The target is a DUF3077 domain-containing protein from Candidatus Methylospira mobilis, or possibly one domain of it. Its site is a helical surface mixing charged, polar and hydrophobic side chains, and the binder is a nanobody.

Target sequence: MNTPNTGEIRPKSVISFTEADELRGRVLLLVQNTSSVMTLASDLAHDYARDMRLSAIHADLAGAYDRLTHARELIVSVWGSAAEAADQGGRSHG

Starting nanobody: DVQLVESGGGVVQPGGSLRLSCVASGYTVSSYNHGWYRQAPGKEREKVAHISIFGGTTYADSAKGRFTISRDESKNTVYLQMNSLRPEDTAAYYCRAFDVNRDKFYWGQGTLVTVSS

Folding the sequences together gives this model.
């Protein structure tokens, strides 16, 4: 049964392992790059303490880093579920 | 070894308050992300609140304005302050830590909160 009765569009129910793994990898790169730039901004804010713009840049980057680590945490949870689903699908056929 | 121990649960009347504690050992509390989760009988475990390593917080819609997650580095403890409690908040509450560098989760054993007249 692939035809909706009312013309409604049904969203996909389960993310694939490949999709979850790609998302996980791309977010990991963002986390790593943000951490690197945040560390540089922190060092510069220390060295040039009279320029308050540098400390503001660091503070904003730290906030972004926090949100990205939370996103990474969620993605790892999604990724784990997708890995289990893919393994169960293989086991159920074998 | 990473370990999380929750406490502070109990029985309270609707409108009451409780503060839950999650004492961490084996790591510094500001090094990992933390969340509070709850599970009512017959229901799936759901996130209530989250705090990230630099202190950013997020809340489930059901908790916003009533619950506050915080941490105290000197006691290596994560807290959930729960105000204006409702019968729907009755659940086992669990602390979870996430090691952002190793992608590993750690759970506590939970503390029971009962809100009833």
């Amino acid at each position: 049964m692939n035809t909706p009765n009312t013309g409604e569009i049904r969203p996909k129910s389960v993310i694939s392992f490949t999709e979850a793994d790609e998302l996980r990898g791309r977010v990991l790169l963002l986390v790593q790059n943000t951490s690197s730039v945040m560390t540089l901004a922190s060092d510069l804010a220390h060295d040039y303490a009279r320029d308050m713009r540098l400390s503001a840049i660091h503070a904003d980057l730290a906030g972004a880093y926090d949100r990205l680590t939370h996103a990474r945490e969620l993605i790892v949870s999604v990724w784990g579920s997708a890995a289990e689903a893919a393994d169960q699908g293989g086991r159920s056929h074998g | 070894d990473v370990q999380l121990v929750e406490s502070g649960g109990g029985v309270v009347q609707p409108g009451g308050s409780l503060r839950l504690s999650c004492v961490a050992s084996g790591y510094t509390v500001s090094s990992y992300n933390h969340g509070w989760y709850r599970q009512a009988p017959g229901k799936e475990r759901e996130k209530v609140a989250h705090i990230s390593i630099f202190g950013g917080t997020t809340y489930a819609d059901s908790a916003k304005g009533r619950f506050t997650i915080s941490r105290d580095e000197s006691k290596n403890t994560v807290y959930l302050q729960m105000n204006s409690l409702r019968p729907e908040d009755t659940a086992a509450y669990y602390c979870r830590a996430f090691d952002v560098n190793r992608d590993k989760f750690y759970w506590g054993q939970g503390t029971l909160v009962t809100v009833s007249s």

Every structure and binding effect described here is computed, not measured. Numbering runs sequentially along each chain rather than by an antibody scheme. Mutations are always in the nanobody, and each mutant is built on and compared with the running best, initially the starting design.

What does V100I/D103E do in CDR3, where Val100 rests on target Thr69, and Asp103 touches target Val76 and forms salt bridges with target Arg24 and Arg72?

Prediction: The mutant ranks better and becomes the running best. Ile100 adds a backbone hydrogen bond to Arg72, while Glu103 keeps the bridges and also packs against Arg72. Extra reach may help, though neither mutation is tested alone.

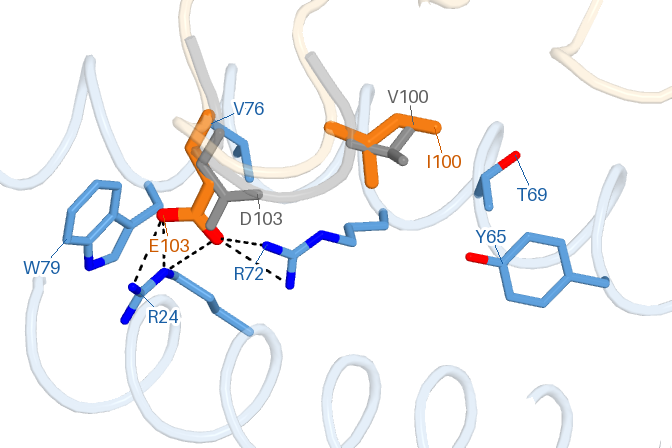
V100I/D103E near target Arg24, Thr69, Arg72 and Val76, with old side chains gray, new ones orange and target residues blue. Dashes in these pictures mark polar contacts in a single prediction; the description keeps to bonds found in a majority of the models.

How does F105V fare, replacing a CDR3 ring that lies against target Glu73, Val76 and Ser77?

Prediction: It ranks worse. Val105 has no lasting contact with the target and is probably too short, although binder Arg96 now leans on Glu73.

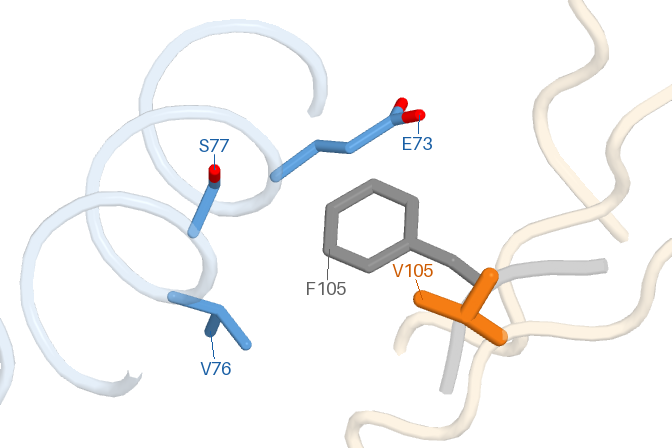
F105V beside target Glu73, Val76 and Ser77.

What about I100G/F105L, changing Ile100, which meets target Thr69 and Arg72, along with that same ring?

Prediction: This pair ranks far worse, with no reliable binding arrangement. Glycine removes a side chain and may loosen CDR3, while leucine lacks the ring's flat face.

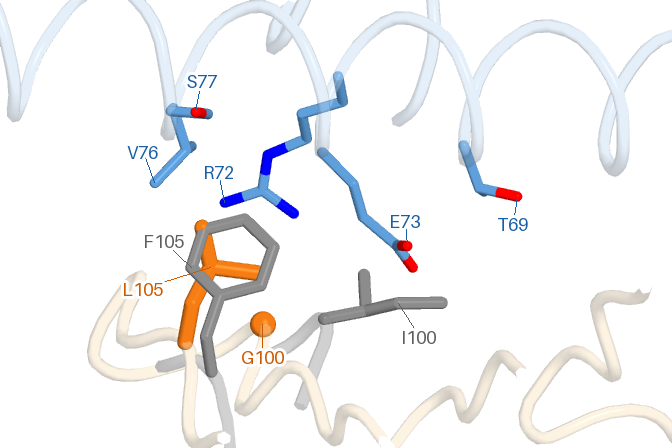
I100G/F105L near target Thr69, Arg72, Glu73 and Val76.

What happens with I53R in CDR2, where Ile53 sits against target Tyr65?

Prediction: The result ranks worse. Arg53 only grazes Tyr65. Despite added packing elsewhere, binder Asn33 loses a hydrogen bond to target Thr69, and binder Ser52 and Phe54 lose theirs to target Asp66. A long, charged side chain seems to unsettle the loop.

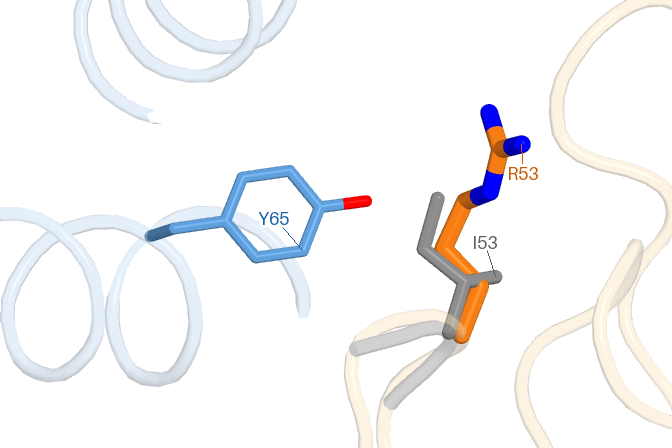
I53R beside target Tyr65, with the old binder laid onto the new pose.

How does T58S compare, given that CDR2's Thr58 touches target His70?

Prediction: It ranks about the same. Ser58 scarcely reaches His70, suggesting that threonine's contact contributes little.

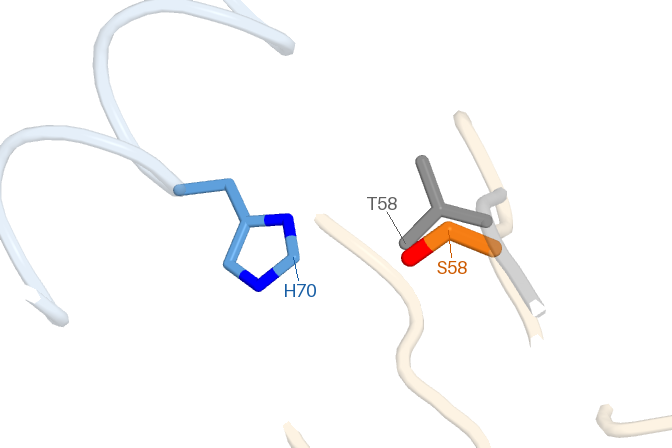
T58S beside target His70.

And T58H, which swaps that threonine beside target His70 for a ring?

Prediction: The ranking hardly moves, and Thr58 stays. The new histidine rests on His70, while binder Asn33 loses its hydrogen bond to the backbone of target Thr69. This position appears tolerant of different sizes.

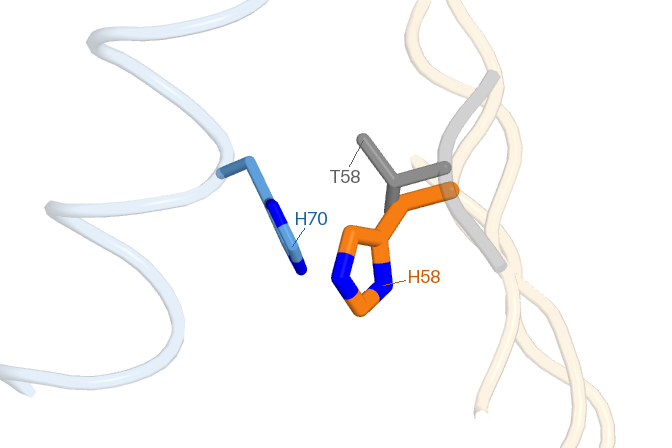
T58H beside target His70.

What does G55S/F105H do, when Gly55's backbone hydrogen-bonds to target Asp66 and Phe105 covers target Glu73, Val76 and Ser77?

Prediction: The mutant ranks far worse and cannot be placed dependably. Serine may strain the CDR2 turn, or histidine may be too polar beside Val76.

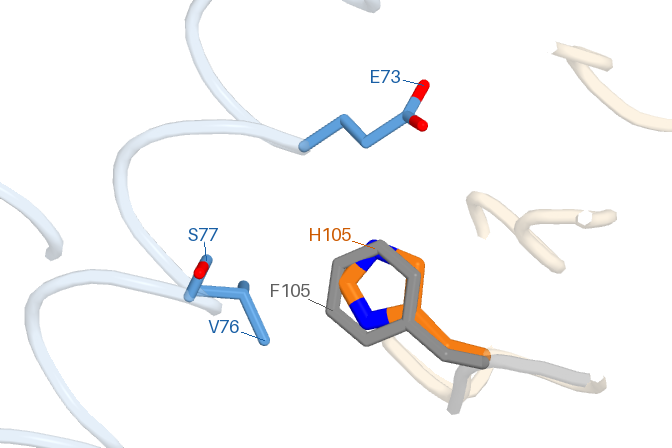
F105H near target Glu73, Val76 and Ser77.

How does H50Y fare in CDR2, where His50 contacts target His70 and hydrogen-bonds to target Glu73?

Prediction: Alone, this mutation ranks far worse, leaving the complex uncertain. The larger tyrosine plausibly crowds a snug polar spot.

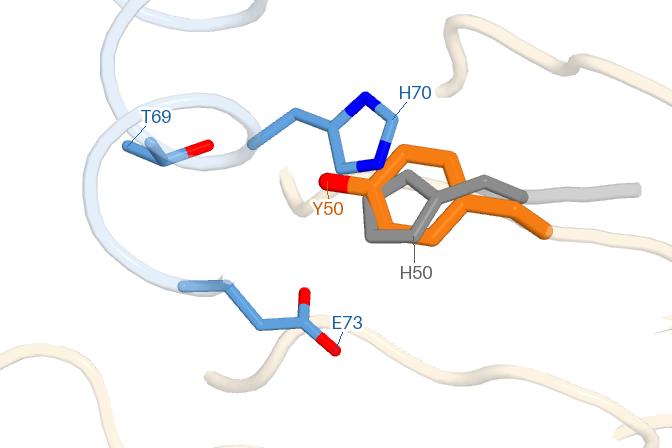
H50Y near target Thr69, His70 and Glu73.

What about F98N/E103L in CDR3, where Phe98 lies on target Glu73 and Val76, and Glu103 pairs with target Arg24 and Arg72?

Prediction: It ranks far worse, and no convincing fit emerges. Asparagine gives up hydrophobic surface and leucine cannot form salt bridges; either could be responsible.

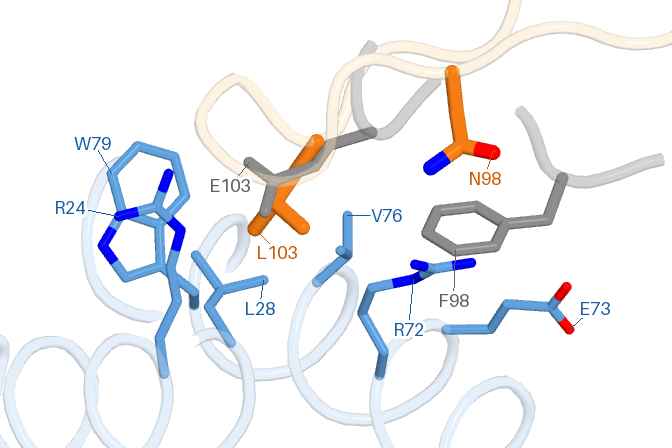
F98N/E103L near target Arg24, Arg72, Glu73 and Val76.

What follows from N33K/R96N, given that CDR1's Asn33 hydrogen-bonds to target Thr69 and Glu73, and CDR3's Arg96 forms a salt bridge with Glu73?

Prediction: The pair ranks far worse, its placement unresolved. A positive charge remains, but moving it probably disrupts the polar network around Glu73.

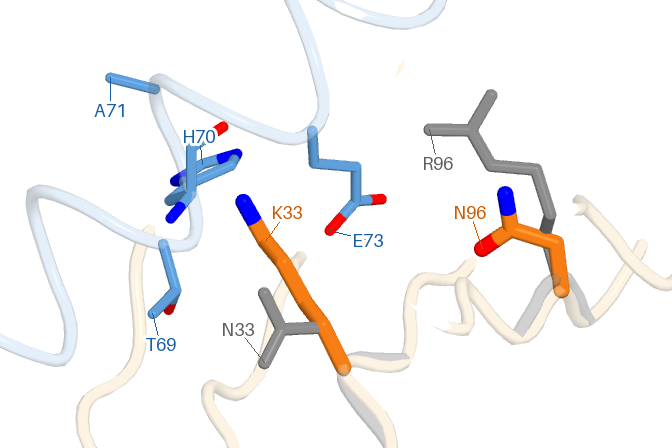
N33K/R96N laid onto the earlier design's pose, near target Thr69, His70 and Glu73.

How does F98K/E103D compare, replacing the ring on target Glu73 and Val76 and shortening the acid that meets target Arg24 and Arg72?

Prediction: This mutant ranks far worse and has no trustworthy bound structure. Asp103 bridged both arginines in the starting design, so suspicion falls mainly on Lys98, a charge in place of a hydrophobic ring.

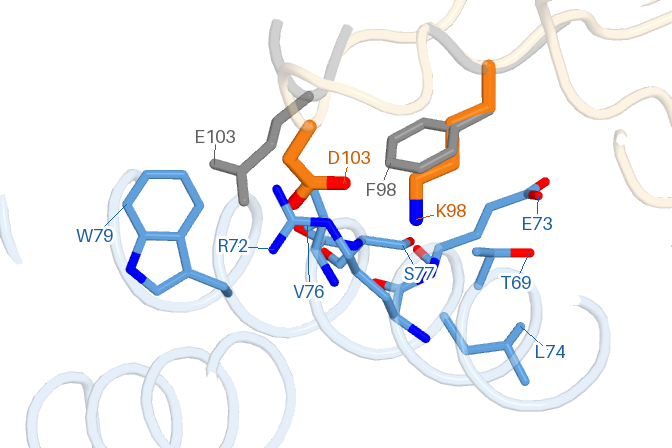
F98K/E103D laid onto the earlier design's pose, near target Arg72, Glu73 and Val76.

What does E103L/F105I do to the CDR3 residues that engage target Arg24 and Arg72, and target Glu73, Val76 and Ser77, respectively?

Prediction: It ranks far worse, with the binding geometry in doubt. Two aliphatic side chains apparently cannot stand in for an acid and a ring, though their separate costs are unknown.

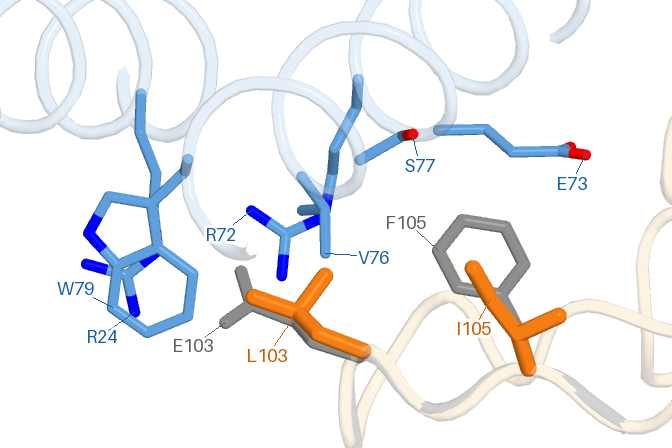
E103L/F105I laid onto the earlier design's pose, near target Arg24, Arg72, Glu73 and Val76.

What about F54Y/F105Y, adding hydroxyls to CDR2's Phe54, which nestles against target Met38, Ala62, Tyr65 and Asp66, and to Phe105, on target Glu73, Val76 and Ser77?

Prediction: The combination ranks worse. Tyr54 keeps the old contacts, while Tyr105 hydrogen-bonds to the backbone of Glu73 and Ser77 but no longer packs against Val76 or Ser77. The new bonds may not repay the lost packing or the cost of shielding hydroxyls from water.

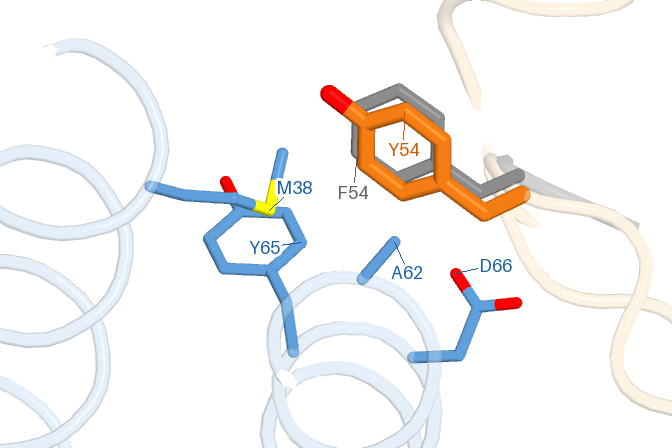
F54Y near target Met38, Ala62, Tyr65 and Asp66.

How does H50K/F54N fare, changing His50, beside target His70 and Glu73, and Phe54, in the patch around target Met38?

Prediction: It ranks far worse, without a credible docked position. Lysine may fit poorly where histidine sat, and small, polar asparagine would likely leave the hydrophobic patch uncovered.

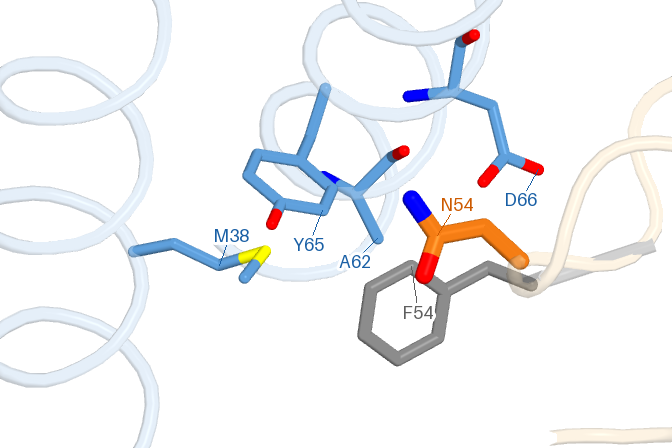
F54N laid onto the earlier design's pose, near target Met38, Ala62, Tyr65 and Asp66.

What happens with F54M/T58I, where Phe54 occupies that same target patch and Thr58 touches target His70?

Prediction: The mutant ranks better and takes over as the running best. Met54 preserves phenylalanine's contacts, and Ile58 reaches target Arg67 as well as His70. Binder Phe98 gains packing on target Arg72, while binder His50 loses its hydrogen bond to target Glu73. Methionine's flexibility or isoleucine's broader hydrophobic contact could explain the gain.

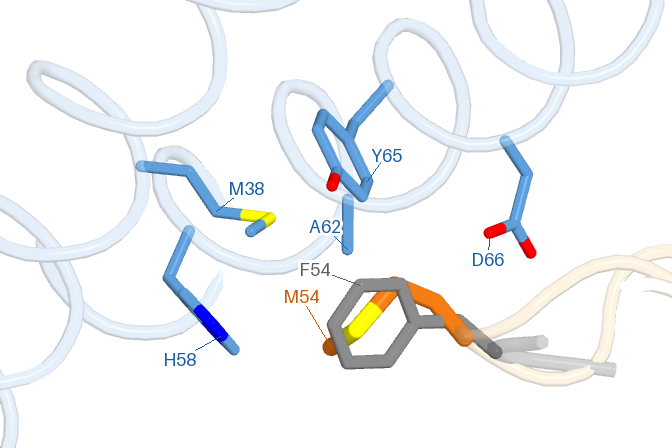
F54M near target Met38, Ala62, Tyr65 and Asp66.

What does I53P do, now that Ile53 only brushes target Asp66?

Prediction: It ranks better and is carried forward. Pro53 settles against target Tyr65 and Thr69, and binder Asn33 gains packing on Thr69. Framework Lys47 loses its hydrogen bond to target His70, and binder Phe105 leaves target Ser77. The compact ring probably fits closely while steadying the loop.

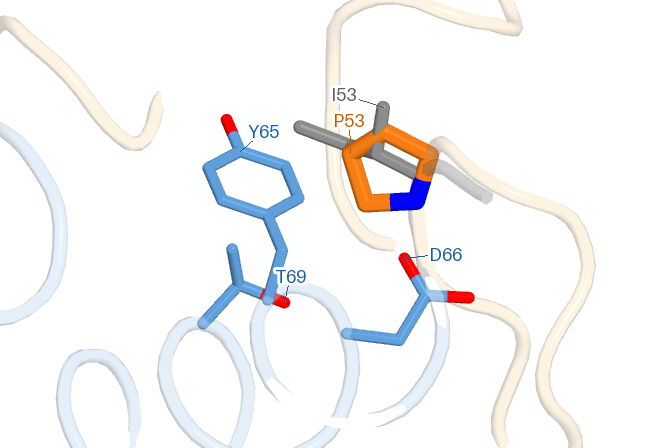
I53P near target Tyr65, Asp66 and Thr69.

How does P53S/G56P compare, when Pro53 lies on target Tyr65 and Thr69 and Gly56's backbone hydrogen-bonds to target Asp66?

Prediction: This pair ranks far worse and yields no dependable complex. Serine offers less packing, and proline at 56 lacks a backbone NH and may distort the turn.

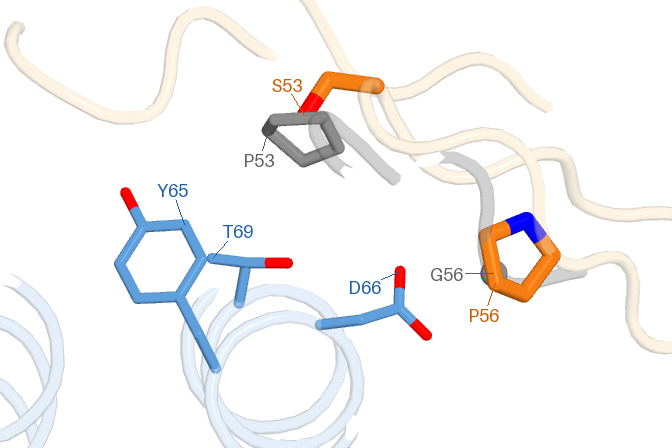
P53S/G56P near target Tyr65, Asp66 and Thr69.

The best design overall carries I53P/F54M/T58I/V100I/D103E. It ranks far better than the start, and its interface is predicted with confidence.

Final nanobody: DVQLVESGGGVVQPGGSLRLSCVASGYTVSSYNHGWYRQAPGKEREKVAHISPMGGTIYADSAKGRFTISRDESKNTVYLQMNSLRPEDTAAYYCRAFDINREKFYWGQGTLVTVSS

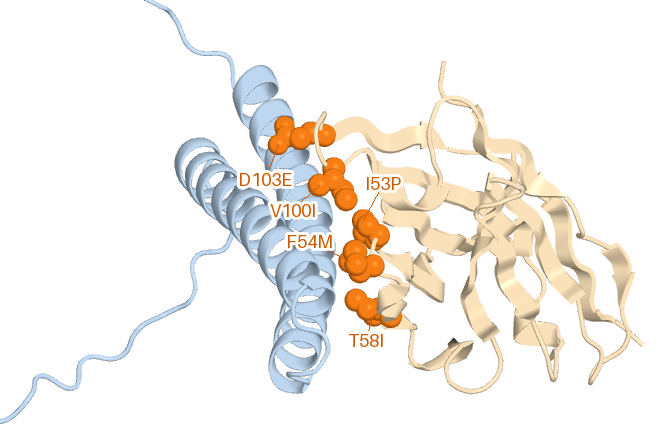
The final complex, with the target pale blue, the binder pale orange and side chains that differ from the start as orange spheres.

So what does this target want from a binder? In CDR2, the predictions favor compact proline at 53 against target Tyr65 and Thr69, and a hydrophobic side chain such as methionine at 54 against target Met38 and Ala62. They favor keeping Gly55 and Gly56, whose backbones bond to target Asp66. Position 58 is more forgiving, with isoleucine reaching target Arg67 and His70.

In the middle, the favored designs keep binder His50 against target His70, Asn33 bonded to target Thr69 and Glu73, and Arg96 paired with Glu73, which binder Lys47 also bridges in the final model. In CDR3, they have phenylalanines at 98 and 105 around target Glu73, isoleucine at 100 on target Thr69, and glutamate at 103 for target Arg24 and Arg72.

The clearest things to avoid, each predicted to hurt alone, are tyrosine at 50, arginine at 53 and valine at 105. Replacing the glycines, Asn33, Arg96 or Phe98, or removing the charge at 103, also looks unfavorable, though that evidence comes only from paired mutations.